# Designing a nanobody against an acyl-CoA thioesterase

The target is an acyl-CoA thioesterase from Xanthobacter tagetidis, a member of a class of enzymes that hydrolyze thioesters of coenzyme A. The binding site covers several beta strands and their neighboring loops, and presents a mixture of nonpolar, polar and charged side chains.

Target sequence: MERAQDSAGAPEPGAPVSLDIKVRFSDLDASGHLNNANIVKYIEEARILYYKTVTGMAIPRDLDHWVLAEILVSYRAVGRFDDDIRITIKVPWIKRSSAGWAFTLTRLADGALIAEGSGVHVHVDQATGRGSAIPDRWRQAILDHEGIATGAPAG

The binder is a 121-residue nanobody that meets this surface with its three variable loops, CDR1, CDR2 and CDR3. Residues are numbered sequentially along each chain, not by an antibody scheme.

Starting design: QVQLQESGGGLVQAGGSLRLSCAASGRTFNIFFMGWYRQAPGKERELVATIDSGGYAFYADSVRGRFTIARDNAKNTVYLQMNSLNPEDTAVYYCNARAFDFEEGGFLDYWGQGTQVTVSS

Predicted structure:
């Protein structure tokens, strides 16, 4: 069943959040390719940039309320020494205590898709370890930036 | 879910110009890339140009310098300006968007219906 999107109700999205990283020699695995584990670290750095620029979170202080619950990375092509990699990250959905992340990594020189995927970040109560409501100011900043109308999937 | 509507195809003489448009609707905030592919008779579909959400464009070697892709974020529309056309550019041109679909839990490619570009000699 298709739902009509009312164009008058959705805010305009903000500029996409991207981070450019040059692959260093120390980022390589034994085969001479960009290490898959370092791709996950690049994604984390892009996520930190998103938090700082979109929500105004104090880094690292506000991060201790967030737990990475899931990450899925599909590796599409190898990265190589001295490649310039652009990581672009978005939040396609947000629920009461969790937010879904999607990301791509591309090589700037030729546009090759190096990796893509998604993950789930959960805002937690440190005393209980259970999910807790994302503070309204951060929630609203994300919704505004992504142009997400309220009333999408319930959390 | 993303829907793509193409326009601007047609018949043009060699050396001429044509501008294709593709408007995206639906969950457009999840689009990471938009672009154009083409398929000539008897050939595989091939990349022509892509543009990411930040405006970085990539071109196939066969079109570099002749074609320009541009994005209007306010309209969720991409354009392909095709200059100095030759008969080898004759193909069905398909708009593409690669977007994260949270209902499917992954990235999907969305395609338009295709628009014919024919370059006469």

Every structure and binding outcome described here is computed, not measured. Each mutant is built from the current lead, the best design up to that point, and is compared with it.

## 1. Positions 31, 53 and 102

This mutant has proline in place of Ile31, histidine in place of Ser53 and tyrosine in place of Phe102. In the starting design, Ile31 of CDR1 makes a backbone hydrogen bond to the target's Lys90. Ser53 of CDR2 rests against the target's Pro16, and Phe102 of CDR3 against its Trp93 and Pro153.

Predicted binding is reduced, and the starting design remains the lead. The mutant cannot be placed reliably on the target, so its contacts are unknown. Proline restricts the backbone and lacks an amide hydrogen, which could disturb CDR1, but any of the three substitutions may be responsible.

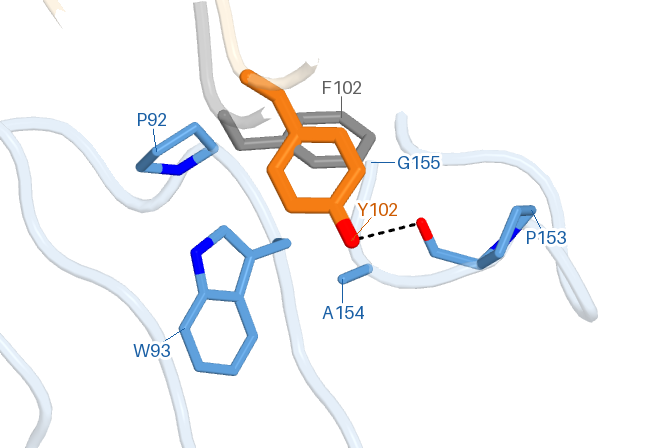
Tyrosine in place of Phe102 near the target's Pro92, Trp93 and Pro153, with the old side chain gray, the new one orange and target residues blue. The close-ups each come from a single predicted structure, whose polar contacts are dashed; the text goes by what most predictions agree on, which may be fewer bonds.

## 2. Position 32

Here the nanobody carries tryptophan in place of Phe32. This CDR1 ring lies on the strands, touching the target's Thr88, Lys90, Ala102, Phe103 and Thr104.

The mutant is a far poorer predicted binder and is set aside. No dependable model of the complex emerges. Phenylalanine is already closely surrounded, so the larger indole ring probably cannot fit without pushing the two surfaces apart.

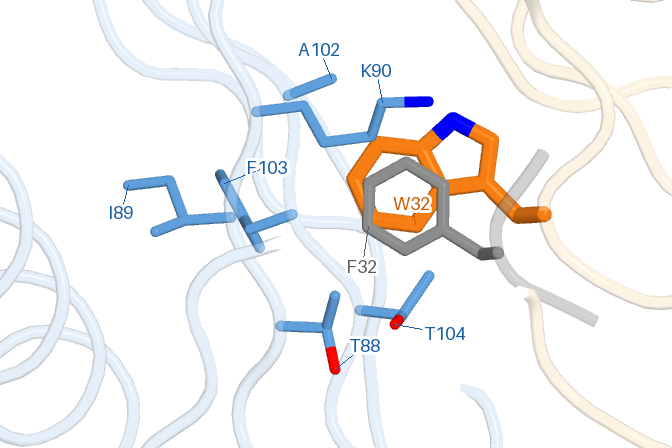
Tryptophan in place of Phe32, with the target's Thr88, Lys90 and Ala102 through Thr104.

## 3. Positions 29 and 106

The substitutions are leucine in place of Phe29 in CDR1 and lysine in place of Gly106 in CDR3. Phe29 hydrogen-bonds through its backbone to the target's Lys90 and lays its ring against Pro92 and Ile148. Gly106 has no consistent contact with the target.

The pair is expected to help, and this mutant becomes the current lead. Leu29 keeps the hydrogen bond but gives up the ring's contacts, while Lys106 makes no lasting contact. The contacts therefore do not explain the gain, and this comparison cannot divide the credit.

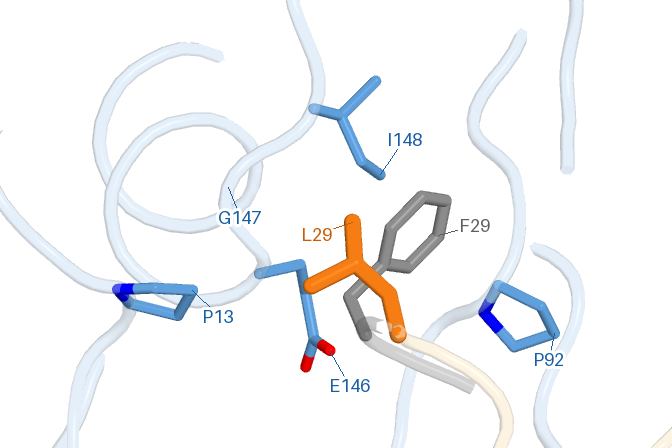
Leucine in place of Phe29, near the target's Pro92, Glu146 and Ile148.

## 4. Position 53

This mutant puts methionine in place of Ser53, whose short side chain touches only the target's Pro16.

Predicted binding is improved, and Met53 is carried forward. It reaches both Pro16 and Lys90 of the target. The nanobody's Asn30 also comes to rest on Lys90, although Ile31 loses its backbone hydrogen bond to that residue. A flexible, nonpolar side chain plausibly suits the space between a proline ring and the hydrocarbon stem of a lysine.

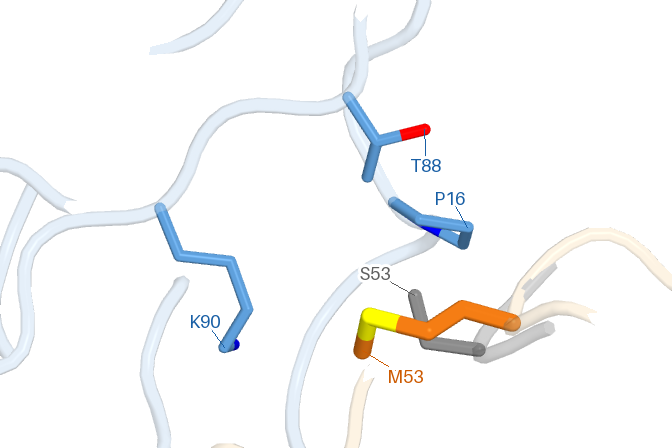
Methionine in place of Ser53, with the target's Pro16, Thr88 and Lys90.

## 5. Position 52

The substitution is glutamine in place of Asp52, a CDR2 residue that forms a salt bridge with the target's Arg86.

The result is a large predicted loss, so aspartate stays. Gln52 hydrogen-bonds to the target's Thr106 instead. Elsewhere, the nanobody's Phe107 gains a contact with Ala102 and its Asn30 leaves Lys90. The likely lesson is that a neutral hydrogen bond does not make up for a well-placed charge pair.

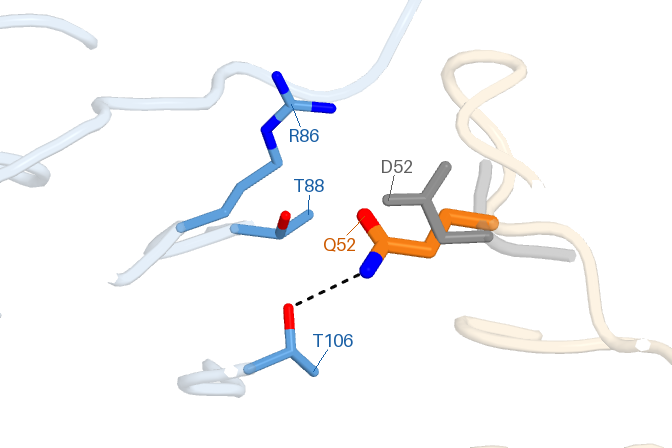
Glutamine in place of Asp52, with the target's Arg86, Thr88 and Thr106.

## 6. Position 105

In CDR3, this mutant has arginine in place of Gly105, which only grazes the target's Ser118.

Predicted binding is essentially unchanged, and the current lead keeps its glycine. Arg105 does form a salt bridge with the target's Glu70. The cost of immobilizing a long side chain and stripping water from both charges may cancel the benefit.

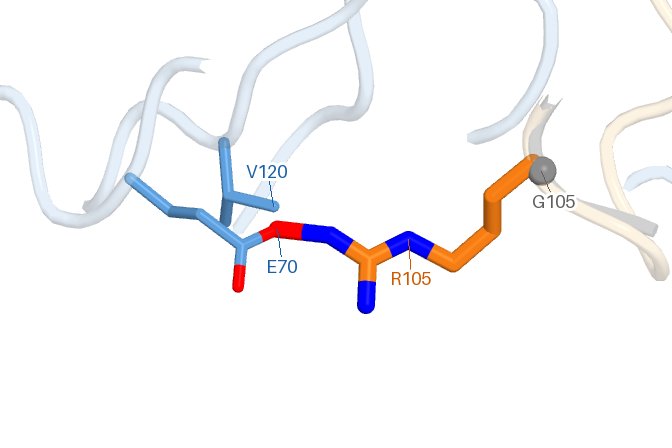
Arginine in place of Gly105, with the target's Glu70 and Val120.

## 7. Position 29

This mutant carries glutamate in place of Leu29, whose contact with the target is the backbone hydrogen bond to Lys90.

The substitution is predicted to be highly damaging, and leucine is retained. The hydrogen bond survives, but the nanobody's Asn30 no longer touches Lys90. The target's Glu146 lies nearby, so charge repulsion is one possible cause. Another is that CDR1 needs a nonpolar side chain here to hold its shape.

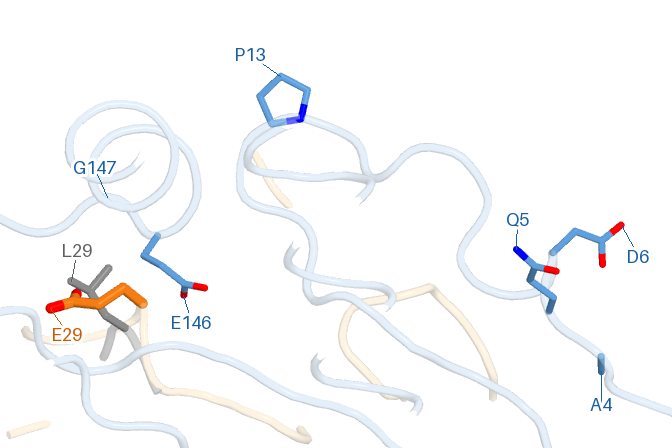
Glutamate in place of Leu29, with the target's Asp6, Pro13 and Glu146.

## 8. Positions 33, 58 and 100

The nanobody receives leucine in place of Phe33, leucine in place of Phe58 and glycine in place of Phe100, one substitution per loop. Phe33 covers the target's Thr104 and Thr106, and Phe58 lies against its Asp110 and Gly111. Phe100 touches its Pro92, Ala102 and Ser118.

Predicted binding is sharply reduced, and the lead stands. The mutant's position on the target is too uncertain to assign contacts. Removing three rings probably takes away too much packing surface, though the share of each is unknown.

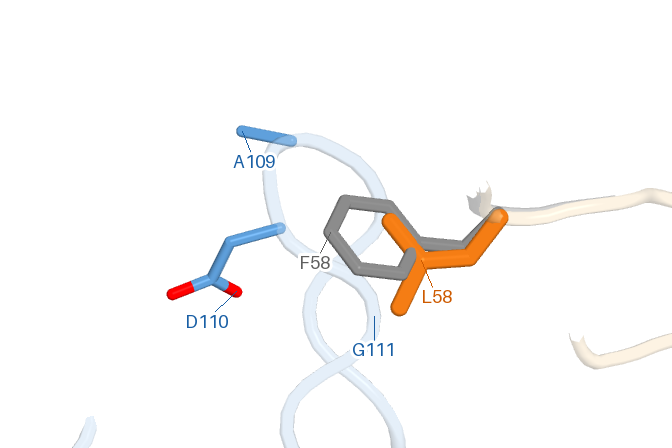
Leucine in place of Phe58 near the target's Ala109, Asp110 and Gly111, with the mutant superimposed on the earlier design's pose.

## 9. Position 107

Here CDR3 has tryptophan in place of Phe107, which lies across the target's Phe103, Thr104, Glu116 and Gly117.

This is expected to hurt badly, and the substitution is dropped. The prediction yields no trustworthy binding arrangement. As at position 32, a phenyl ring seated closely on the strands seems to leave little room for a larger one.

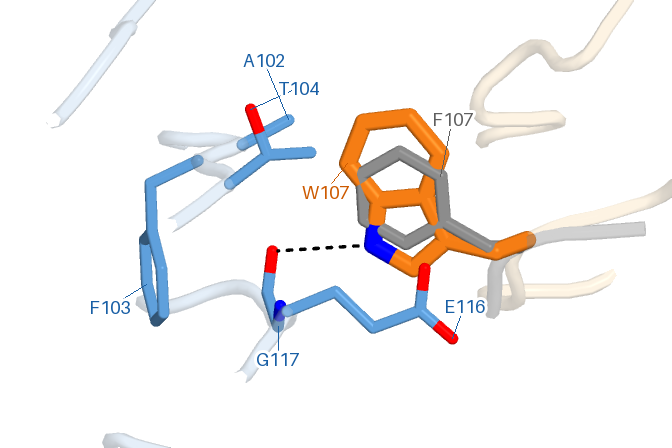
Tryptophan in place of Phe107, with the target's Ala102 through Thr104, Glu116 and Gly117.

## 10. Positions 29, 32 and 53

This mutant combines serine in place of Leu29, isoleucine in place of Phe32 and arginine in place of Met53. All three original residues meet the target's Lys90, Leu29 through its backbone. Phe32 also covers Thr88 and Ala102 through Thr104, while Met53 touches Pro16.

A large predicted loss follows, leaving the lead as it is. No reliable complex is obtained. Lost nonpolar surface and a new positive charge near Lys90 are both plausible causes, but this mutant cannot separate them.

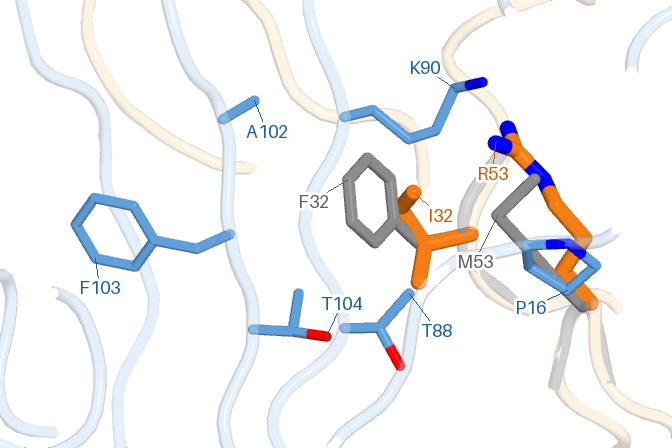
Isoleucine in place of Phe32 and arginine in place of Met53 near the target's Pro16, Thr88, Lys90 and Thr104, with the mutant superimposed on the earlier design's pose.

## 11. Positions 32 and 58

The substitutions are leucine in place of Phe32 and tyrosine in place of Phe58. The first ring sits among the target's Thr88, Lys90 and Ala102 through Thr104, and the second on its Asp110 and Gly111.

This mutant is a much poorer predicted binder, and neither substitution is kept. Its placement on the target is again uncertain. Every replacement of Phe32 has accompanied a large predicted loss, which suggests a need for both its size and its flat shape. Only tryptophan is tested alone, however, and Tyr58 may contribute here.

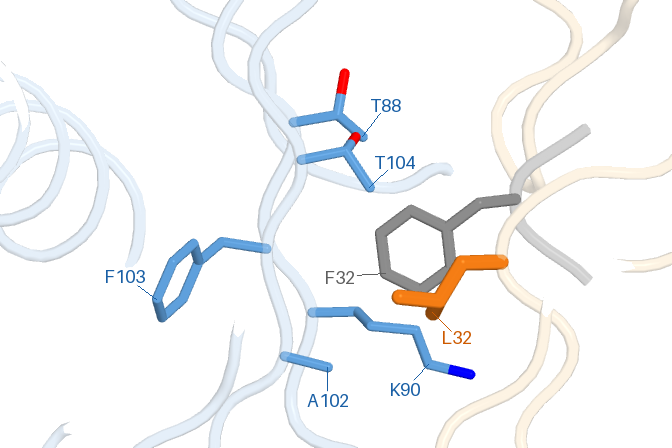
Leucine in place of Phe32, with the target's Thr88, Lys90 and Ala102 through Thr104.

## 12. Position 26

At the start of CDR1, this mutant has leucine in place of Gly26, which just brushes the target's Asp6.

The substitution is predicted to be damaging, so glycine remains. Leu26 finds no consistent partner, and the nanobody's Asn30 loses contact with the target's Lys90. Glycine allows backbone angles that other residues disfavor, so the effect may travel through the shape of the loop.

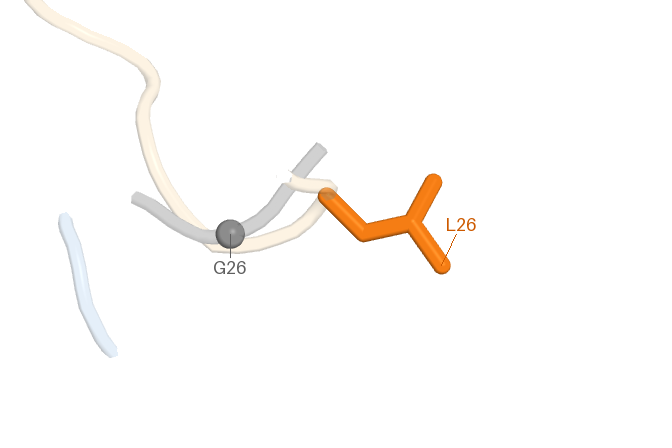
Leucine in place of Gly26, with no target residue close enough to be drawn.

## 13. Positions 58, 105 and 108

The nanobody carries isoleucine in place of Phe58, arginine in place of Gly105 and tyrosine in place of its own Leu108. Phe58 rests on the target's Asp110 and Gly111, and Gly105 lightly touches its Ser118. Position 108, in CDR3, has no regular contact with the target.

The combination is predicted to be advantageous and becomes the current lead. Ile58 touches the same two residues as the ring did, Arg105 pairs with the target's Glu70, and Tyr108 makes no lasting contact. Because Arg105 alone makes little predicted difference, the gain probably involves Ile58, Tyr108 or an interplay among the three. The contacts do not say which.

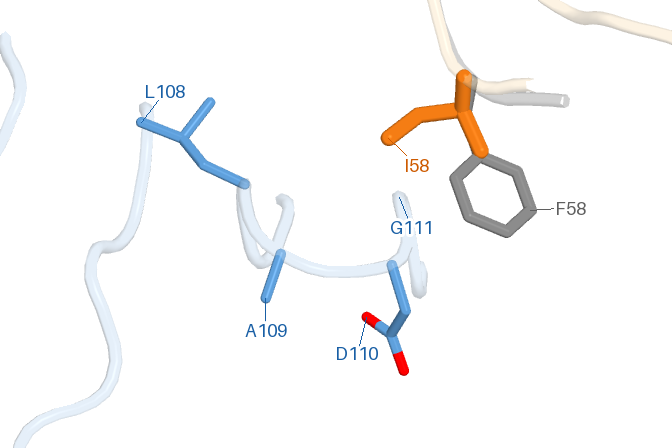
Isoleucine in place of Phe58, beside the target's loop from Leu108 to Gly111.

## 14. Position 53

This mutant has arginine in place of Met53, which spans the target's Pro16 and Lys90.

Predicted binding is greatly reduced, and methionine is retained. Arg53 still touches Pro16, but both it and the nanobody's Asn30 lose contact with Lys90. Repulsion between the positive charges is a likely reason. Serine appears too short to reach the lysine and arginine wrongly charged, whereas methionine offers length without charge.

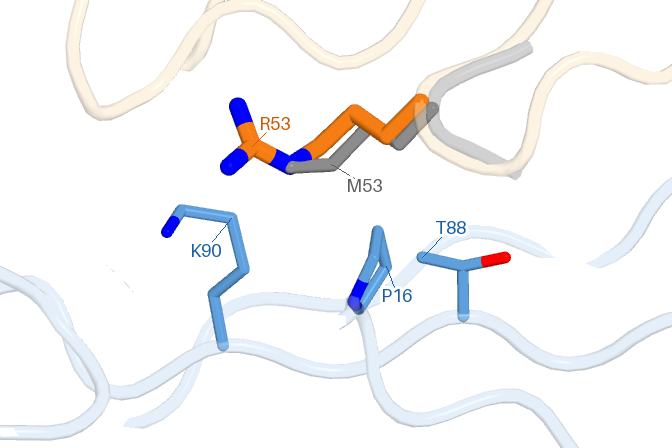
Arginine in place of Met53, with the target's Pro16, Thr88 and Lys90.

## 15. Position 29

Here phenylalanine in place of Leu29 restores the starting residue. In the current lead, Leu29 makes the backbone hydrogen bond to the target's Lys90.

The reversal gives a predicted loss, so leucine stays. The nanobody shifts on the target, Phe29 only skims Lys90 and Pro92, and Asn30 comes away from Lys90. In this background the ring may be too bulky for CDR1 to seat well. The result supports a role for Leu29 in the gain from mutant 3, though Lys106 remains untested alone.

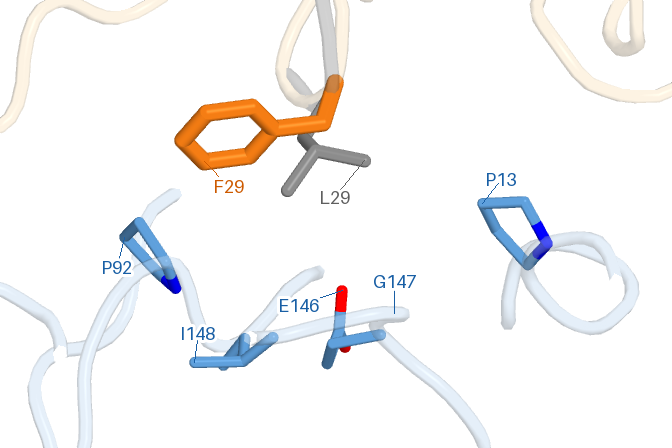
Phenylalanine in place of Leu29, near the target's Pro92, Glu146 and Ile148.

## The resulting design

The best design is mutant 13, a far better predicted binder than the starting nanobody, with a confidently modelled interface. It differs from the start by Leu29, Met53, Ile58, Arg105, Lys106 and Tyr108.

Final sequence: QVQLQESGGGLVQAGGSLRLSCAASGRTLNIFFMGWYRQAPGKERELVATIDMGGYAIYADSVRGRFTIARDNAKNTVYLQMNSLNPEDTAVYYCNARAFDFEERKFYDYWGQGTQVTVSS

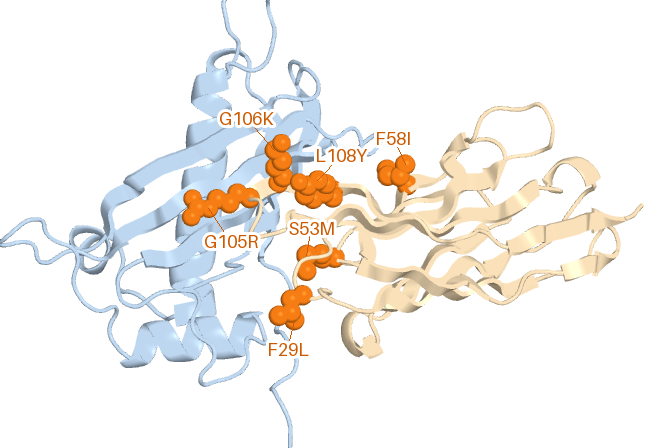
The whole final complex, with the target pale blue, the nanobody pale orange and the side chains that differ from the start shown as orange spheres.

## What this target wants from a binder

The predictions favor phenyl rings lying on the target's strands. The nanobody's Phe32 and Phe107 have the clearest support, since tryptophan at either position brings a large predicted loss. Phe33 and Phe100 extend this packing but are tested only in a group, while position 58 can accommodate isoleucine.

Around the target's Lys90, the predictions favor uncharged side chains: methionine at nanobody position 53, leucine at 29 and Asn30 resting on the lysine. Among charge pairs, Asp52 with the target's Arg86 appears important. Arg98 pairs with the target's Glu116 but is never varied, and the bridge from Arg105 to Glu70 offers no clear predicted gain by itself.

The substitutions to avoid are those that enlarge the rings at 32 or 107, neutralize Asp52, or put a positive charge at 53 or a negative one at 29. The predictions also favor keeping glycine at 26, probably to preserve the shape of CDR1.